# Designing a nanobody against a Pteriomorphia death domain-containing protein

Target, a death domain-containing protein from Pteriomorphia: MGKKSPQKLDKAQNSASQQSSSTSALKKEAAVLKDTSLAVLSRELGALDKHSGLMLGMYLNVPNTTIVNIANAASDDGYSDVSDRTRIDTTQKILLTWKDSWKDMRPKIKEREKVKELARAVTEMGKSEMASVITEKHGENAELTADAFTGLTS

Starting nanobody, numbered sequentially along the chain: QVQLQESGGGLVQAGGSLRLSCTVSGRTDDNAIFGWFRQAAGKGREFVAAMLGSGKPLYHTDSVKGRFTISKDSAKNTMYLQMNSLKPEDTAVYYCAHFPDVPGNNPRNPNVNWGQGTQVTVSS

All structures and binding outcomes here are computed predictions, not measurements.

## CDR3 and the neighbouring CDR1

Trial 1 makes the binder edits G104→W and N109→E. In CDR3, G104 only grazes target P63, and N109 hydrogen-bonds through its backbone to target N61. This binder is predicted to match the starting design, which remains the working design. W104 lies against target V62, P63, T97 and S101, and E109 keeps the backbone bond. Binder P107 loses target W102, which may offset the added contact.

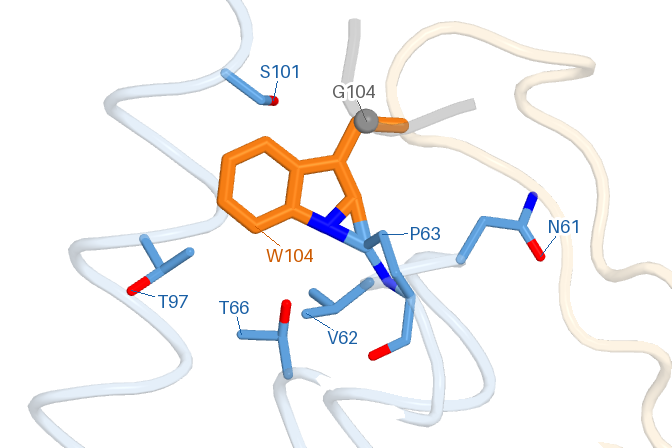
Binder G104→W near target V62, P63, T97 and S101, with the old side chain gray, the new one orange and target residues blue. Dashes in these pictures mark polar contacts in a single prediction; a bond that most other predictions lack is treated as absent in the text.

Trial 2 tries I33→V and F99→Y. Binder I33, in CDR1, rests on target M58 and N64. Binder F99 meets target M58 and Y59, and its backbone bonds to N64. Compared with the working design, the pair is predicted to reduce affinity and is dropped. No reliable pose emerges. A shorter side chain or an added hydroxyl could each disturb the greasy contact around target M58.

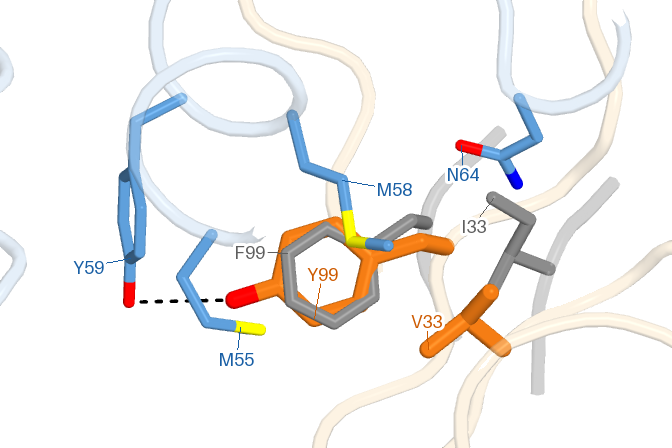
Binder I33→V and F99→Y beside target M55, M58, Y59 and N64.

Trial 3 combines D101→M and P107→Q. Binder D101 hydrogen-bonds to the backbone of target N64, while P107 sits against target W102 and M105. I'd call this a heavy loser for predicted binding, and neither edit stays. The binder cannot be placed with confidence. Methionine cannot reproduce aspartate's hydrogen bond, and removing proline may loosen the loop.

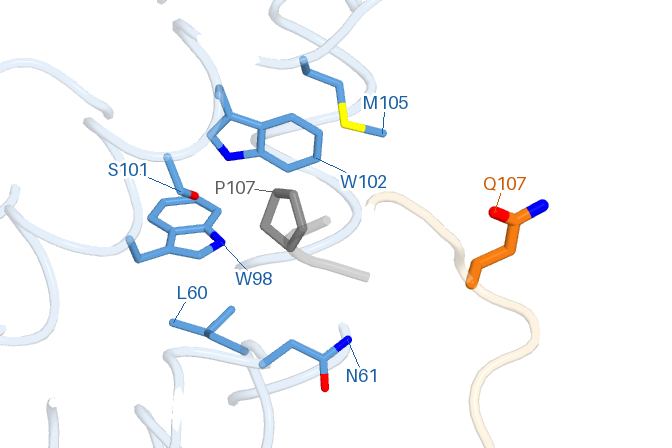
Binder P107→Q, laid onto the earlier pose, near target S101, W102 and M105.

Trial 4 makes F99→L and P110→A. Binder F99 covers target M58 and Y59, whereas P110 just brushes target Y59, N61 and R120. Honestly, the mutant looks like a big step backward in predicted binding, so it is set aside. Its pose is uncertain. Leucine lacks the flat aromatic face and alanine frees the backbone, and either could be responsible.

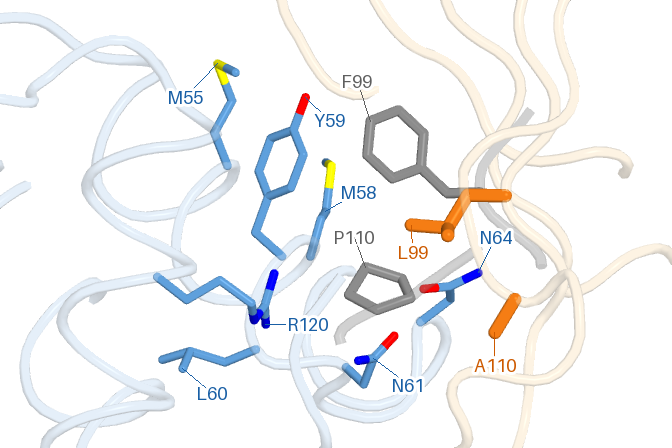
Binder F99→L and P110→A near target M58, Y59, N61 and R120.

Trial 5 pairs I33→N with G104→Y. Binder I33 contacts target M58 and N64, and G104 hardly reaches target P63. This binder is predicted to fall far short of the working design and is discarded. There is no dependable pose. Since position 104 accepted a large ring in trial 1, I suspect the polar asparagine beside target M58, though the edits are not tested separately.

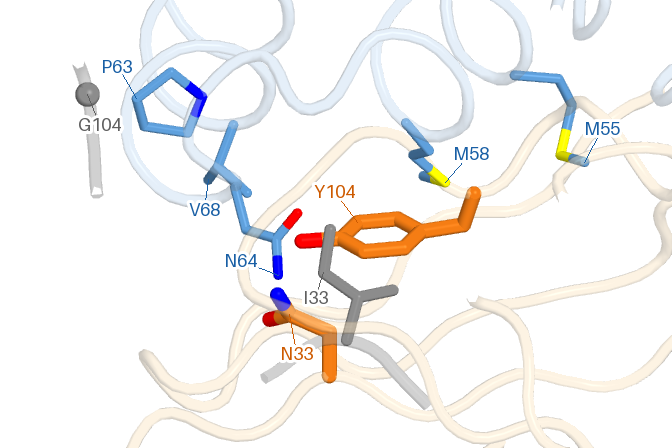
Binder I33→N and G104→Y, laid onto the earlier pose, near target M58, P63 and N64.

## CDR2 and the middle of CDR3

Trial 6 introduces Y59→V and N109→E. Binder Y59, in CDR2, leans on target L54, and N109 has its backbone bond to target N61. The pair is predicted to enhance affinity, and both edits enter the working design. V59 nestles against target K50, H51 and L54, while binder L52 picks up target V68. E109 keeps the same bond as before, so the likelier explanation is that compact valine lets CDR2 settle against the helix.

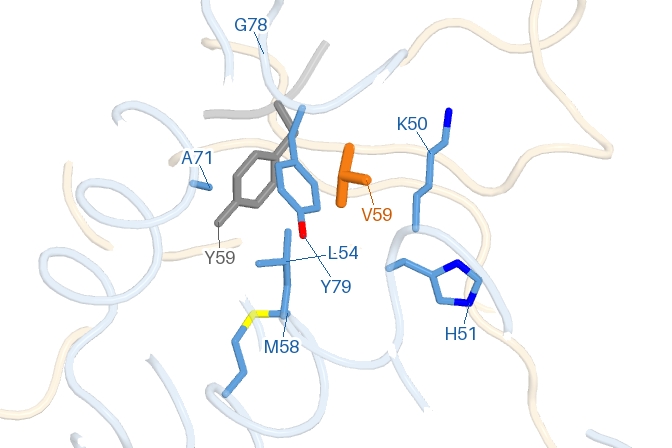
Binder Y59→V beside target K50, H51 and L54.

Trial 7 tests N105→Q and P107→K. In the working design, binder N105 touches target S101 and P107 touches target W102. I'd call the pair neutral for predicted binding, and it is not carried forward. Q105 hydrogen-bonds to target S101 and the backbone of N61, and also reaches W102. K107 only skims target N61 and R120. Gains at one position may cancel losses at the other.

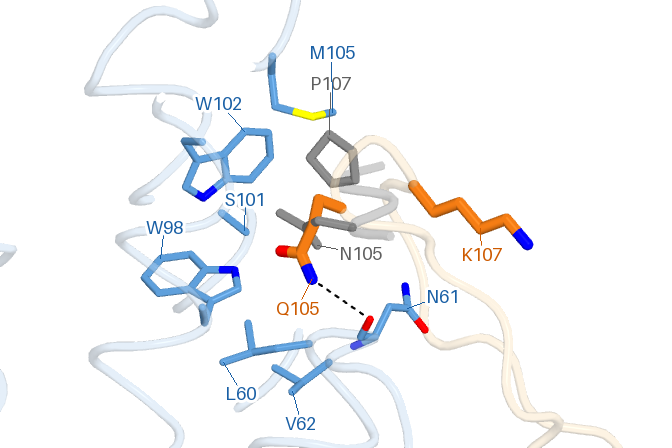
Binder N105→Q and P107→K near target N61, S101 and W102.

Trial 8 makes S54→T and G104→W. Binder S54 has no lasting contact with the target, and G104 grazes target P63. The mutant looks like an improvement in predicted binding and becomes the working design. T54 still makes no steady contact. W104 spreads over target N61, V62, P63, T97 and S101 and hydrogen-bonds to the backbone of N61. Filling this space probably helps, but the same edit brought no net gain in trial 1, so its surroundings seem to matter.

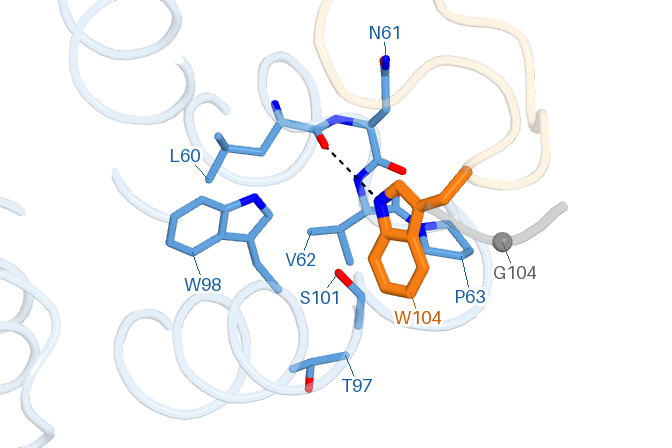
Binder G104→W among target N61, V62, P63, T97 and S101.

Trial 9 tries V102→T and N105→P. Binder V102 lightly touches target N61, and N105 by now has no steady partner. This binder is predicted to outperform the working design, and both edits are kept. T102 remains a light contact, but P105 rests on target N61. Binder P103 gains target P63, W104 forms a backbone-to-backbone bond with N61, and R108 meets target E117. Proline may hold the loop in a shape that suits this surface.

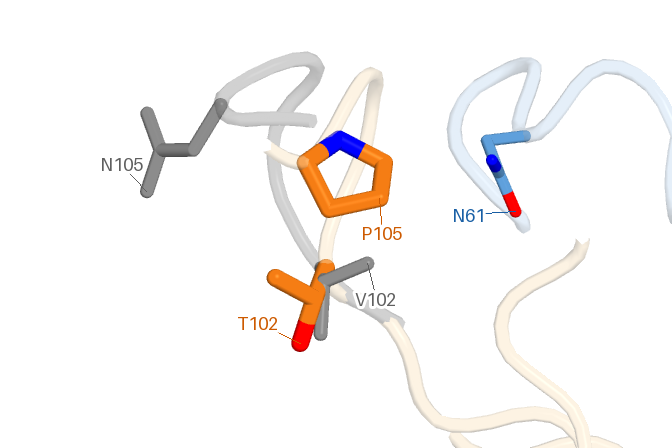
Binder V102→T and N105→P beside target N61.

## CDR3 near target N64 and E117

Trial 10 makes R108→S and P110→R. Binder R108 forms a salt bridge with target E117, hydrogen-bonds to S101 and lies on W102. Binder P110 rests on target R120 and E124. The pair is predicted to reduce affinity and is dropped. S108 holds no steady contact, and R110 bonds instead to target N61 and the backbone of M58. Those bonds apparently cannot replace the lost charge pair and the contacts lost elsewhere in CDR3.

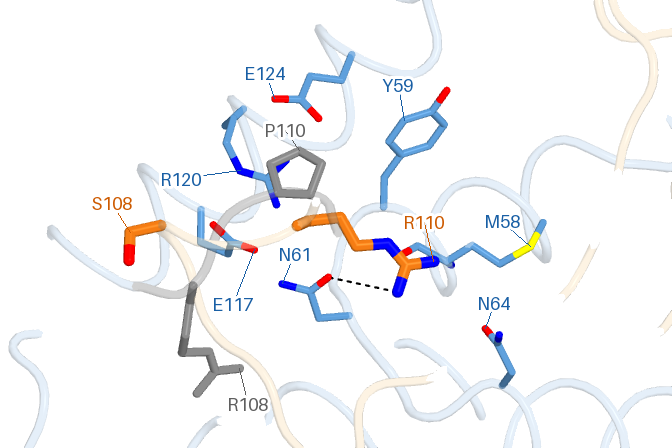
Binder R108→S and P110→R near target M58, N61, E117, R120 and E124.

Trial 11 combines D101→G and R108→K. Binder D101 bonds to the backbone of target N64, and R108 engages target S101, W102 and E117. I'd call this a loser for predicted binding, so the working design stands. G101 only brushes target P63 and N64, K108 only brushes target R120, and binder W104 loses its bonds to the target backbone. Lysine keeps the charge but lacks arginine's broad, flat hydrogen-bonding group, which may matter alongside the missing aspartate.

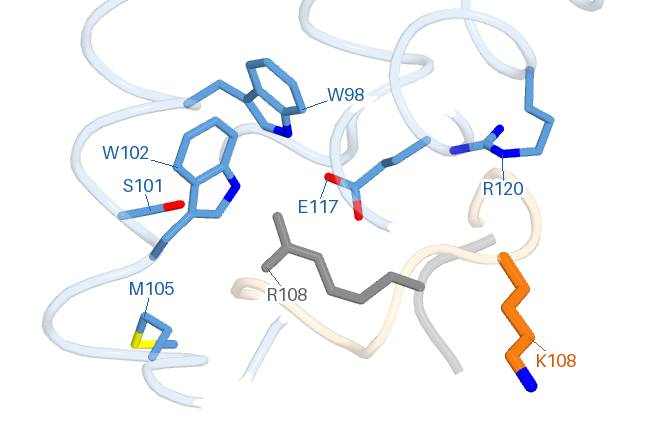
Binder R108→K near target S101, W102, E117 and R120.

## Contacts on both CDR2 and CDR3

Trial 12 makes V59→Y and W104→G, restoring two starting residues. Binder V59 contacts target K50, H51 and L54. Binder W104 bonds to the backbone of target L60 and N61 and covers V62, P63 and S101. Honestly, the mutant looks like a large step backward in predicted binding and is discarded. Binder Y59 keeps target H51 and L54 but loses K50. G104 makes no steady contact, and binder P103, P105 and R108 each lose one, suggesting that tryptophan helps seat its neighbours.

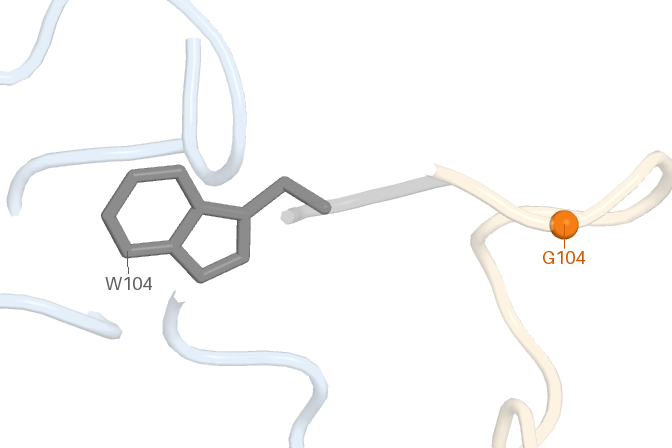
Binder W104→G, with the old binder laid onto the new pose and no target residue close enough to draw.

Trial 13 pairs L52→G with T102→S. Binder L52 sits on target V68, and T102 lightly touches target N61. This binder is predicted to bind far less well than the working design, and neither edit stays. No trustworthy pose is found. Glycine removes a hydrophobic contact, and both edits may make their loops more flexible.

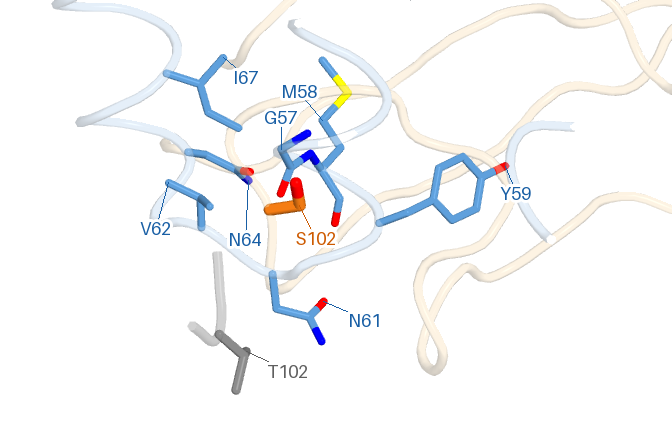
Binder T102→S, laid onto the earlier pose, near target M58, N61 and N64.

Trial 14 tests R108→Y and P110→S. Binder R108 pairs with target E117 and contacts S101 and W102, while P110 lies against target R120 and E124. Compared with the working design, the edits are predicted to lower affinity and are dropped. Y108 merely grazes target R120. S110 touches target Y59 and hydrogen-bonds to E124, but binder W104 loses its bonds to the target backbone. An uncharged ring seems a poor substitute for arginine here.

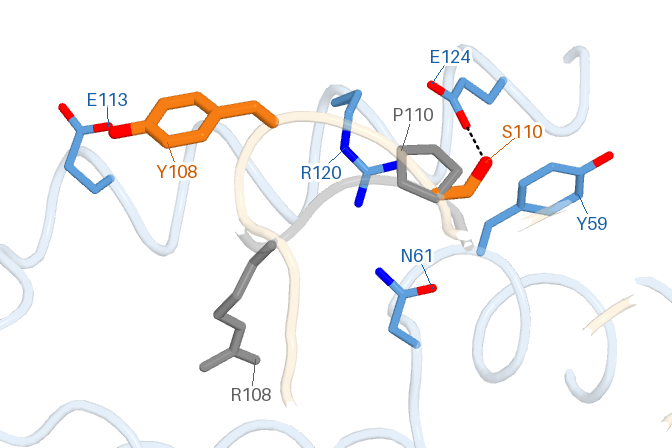
Binder R108→Y and P110→S, with the old binder laid onto the new pose, near target Y59, R120 and E124.

Trial 15 makes V59→F and R108→K. Binder V59 meets target K50, H51 and L54, and R108 holds target S101, W102 and E117. I'd call the pair a loser for predicted binding, and it is set aside. F59 reaches target H51, L54, M55 and M58 but gives up K50. K108 scarcely touches target E117, and binder W104 again loses its bonds to the target backbone. The weakened grip of CDR3 probably outweighs anything the larger ring adds.

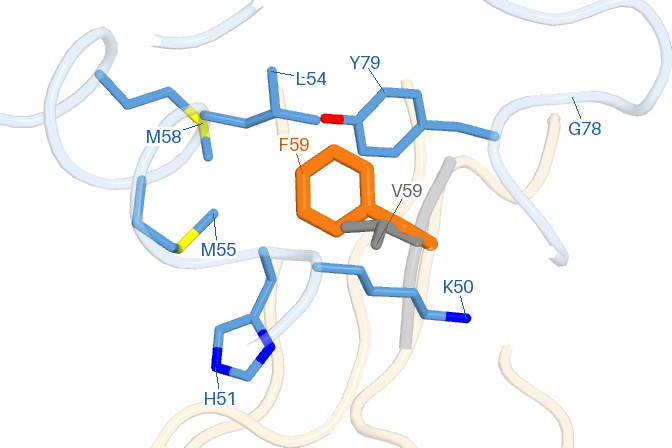
Binder V59→F beside target K50, H51, L54, M55 and M58.

Trial 16 tries L52→V and N106→P. Binder L52 rests on target V68, and N106 has no lasting target contact. The mutant looks like an improvement in predicted binding, and both edits are kept. V52 retains target V68, and P106 lies against target N61 and S101. Binder T102 now bonds to the backbone of N61 and V59 reaches target Y79, although W104 gives up its bonds to the target backbone. Another proline may stiffen CDR3 in a favorable shape.

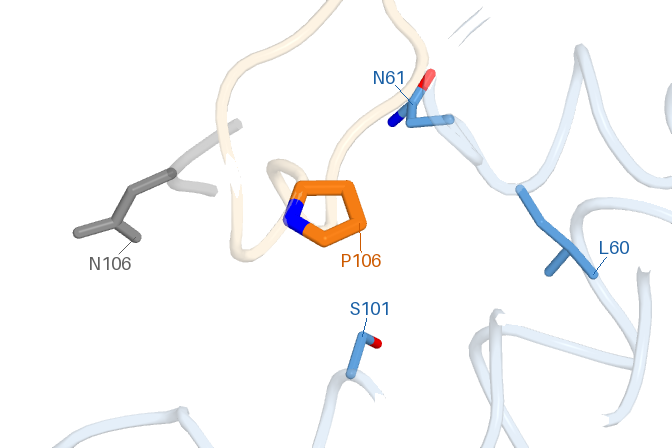
Binder N106→P, with the old binder laid onto the new pose, near target L60, N61 and S101.

## The whole interface

The trial 16 design is the best overall, with a confidently modelled interface and far better predicted binding than the start. It carries L52→V, S54→T, Y59→V, V102→T, G104→W, N105→P, N106→P and N109→E.

Final sequence: QVQLQESGGGLVQAGGSLRLSCTVSGRTDDNAIFGWFRQAAGKGREFVAAMVGTGKPLVHTDSVKGRFTISKDSAKNTMYLQMNSLKPEDTAVYYCAHFPDTPWPPPREPNVNWGQGTQVTVSS

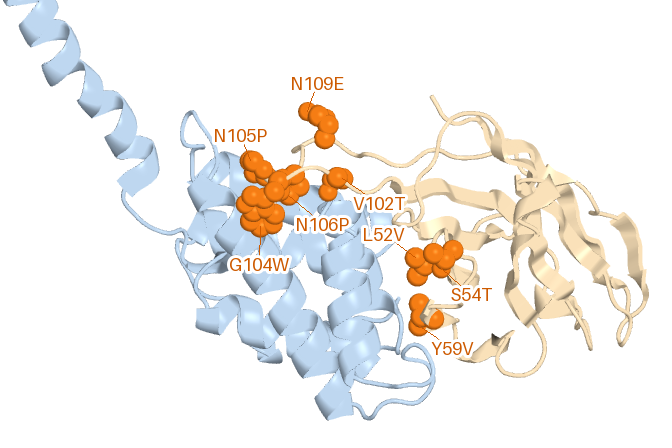
The final complex, with the target pale blue, the binder pale orange and side chains that differ from the start as orange spheres.

Because edits came in pairs, the preferences at single positions are inferences. The predictions favor hydrophobic cover for the target's helical surface: binder I33 and F99 on M58, framework F37 and F47 on M55, a compact valine at 59 against K50, H51, L54 and Y79, and an aliphatic side chain at 52 on V68. At the edge, binder D62 and K65 form salt bridges with target K50 and D81.

Along target N61 to N64, they favor hydrogen bonds from a well-ordered CDR3, with aspartate at 101, threonine at 102 and prolines at 105 and 106. Binder position 104 suits tryptophan, which in the final design lies on target P63, T97 and S101 and bonds to target D104. Position 108 suits arginine, reaching target W102 and E117, with P110 resting on target R120 and E124.

The predictions argue against smaller or more polar residues at binder 33 and 99, glycine at 52 or 104, aromatic rings at 59, and replacing D101, P110 or R108, even when lysine preserves the arginine's charge.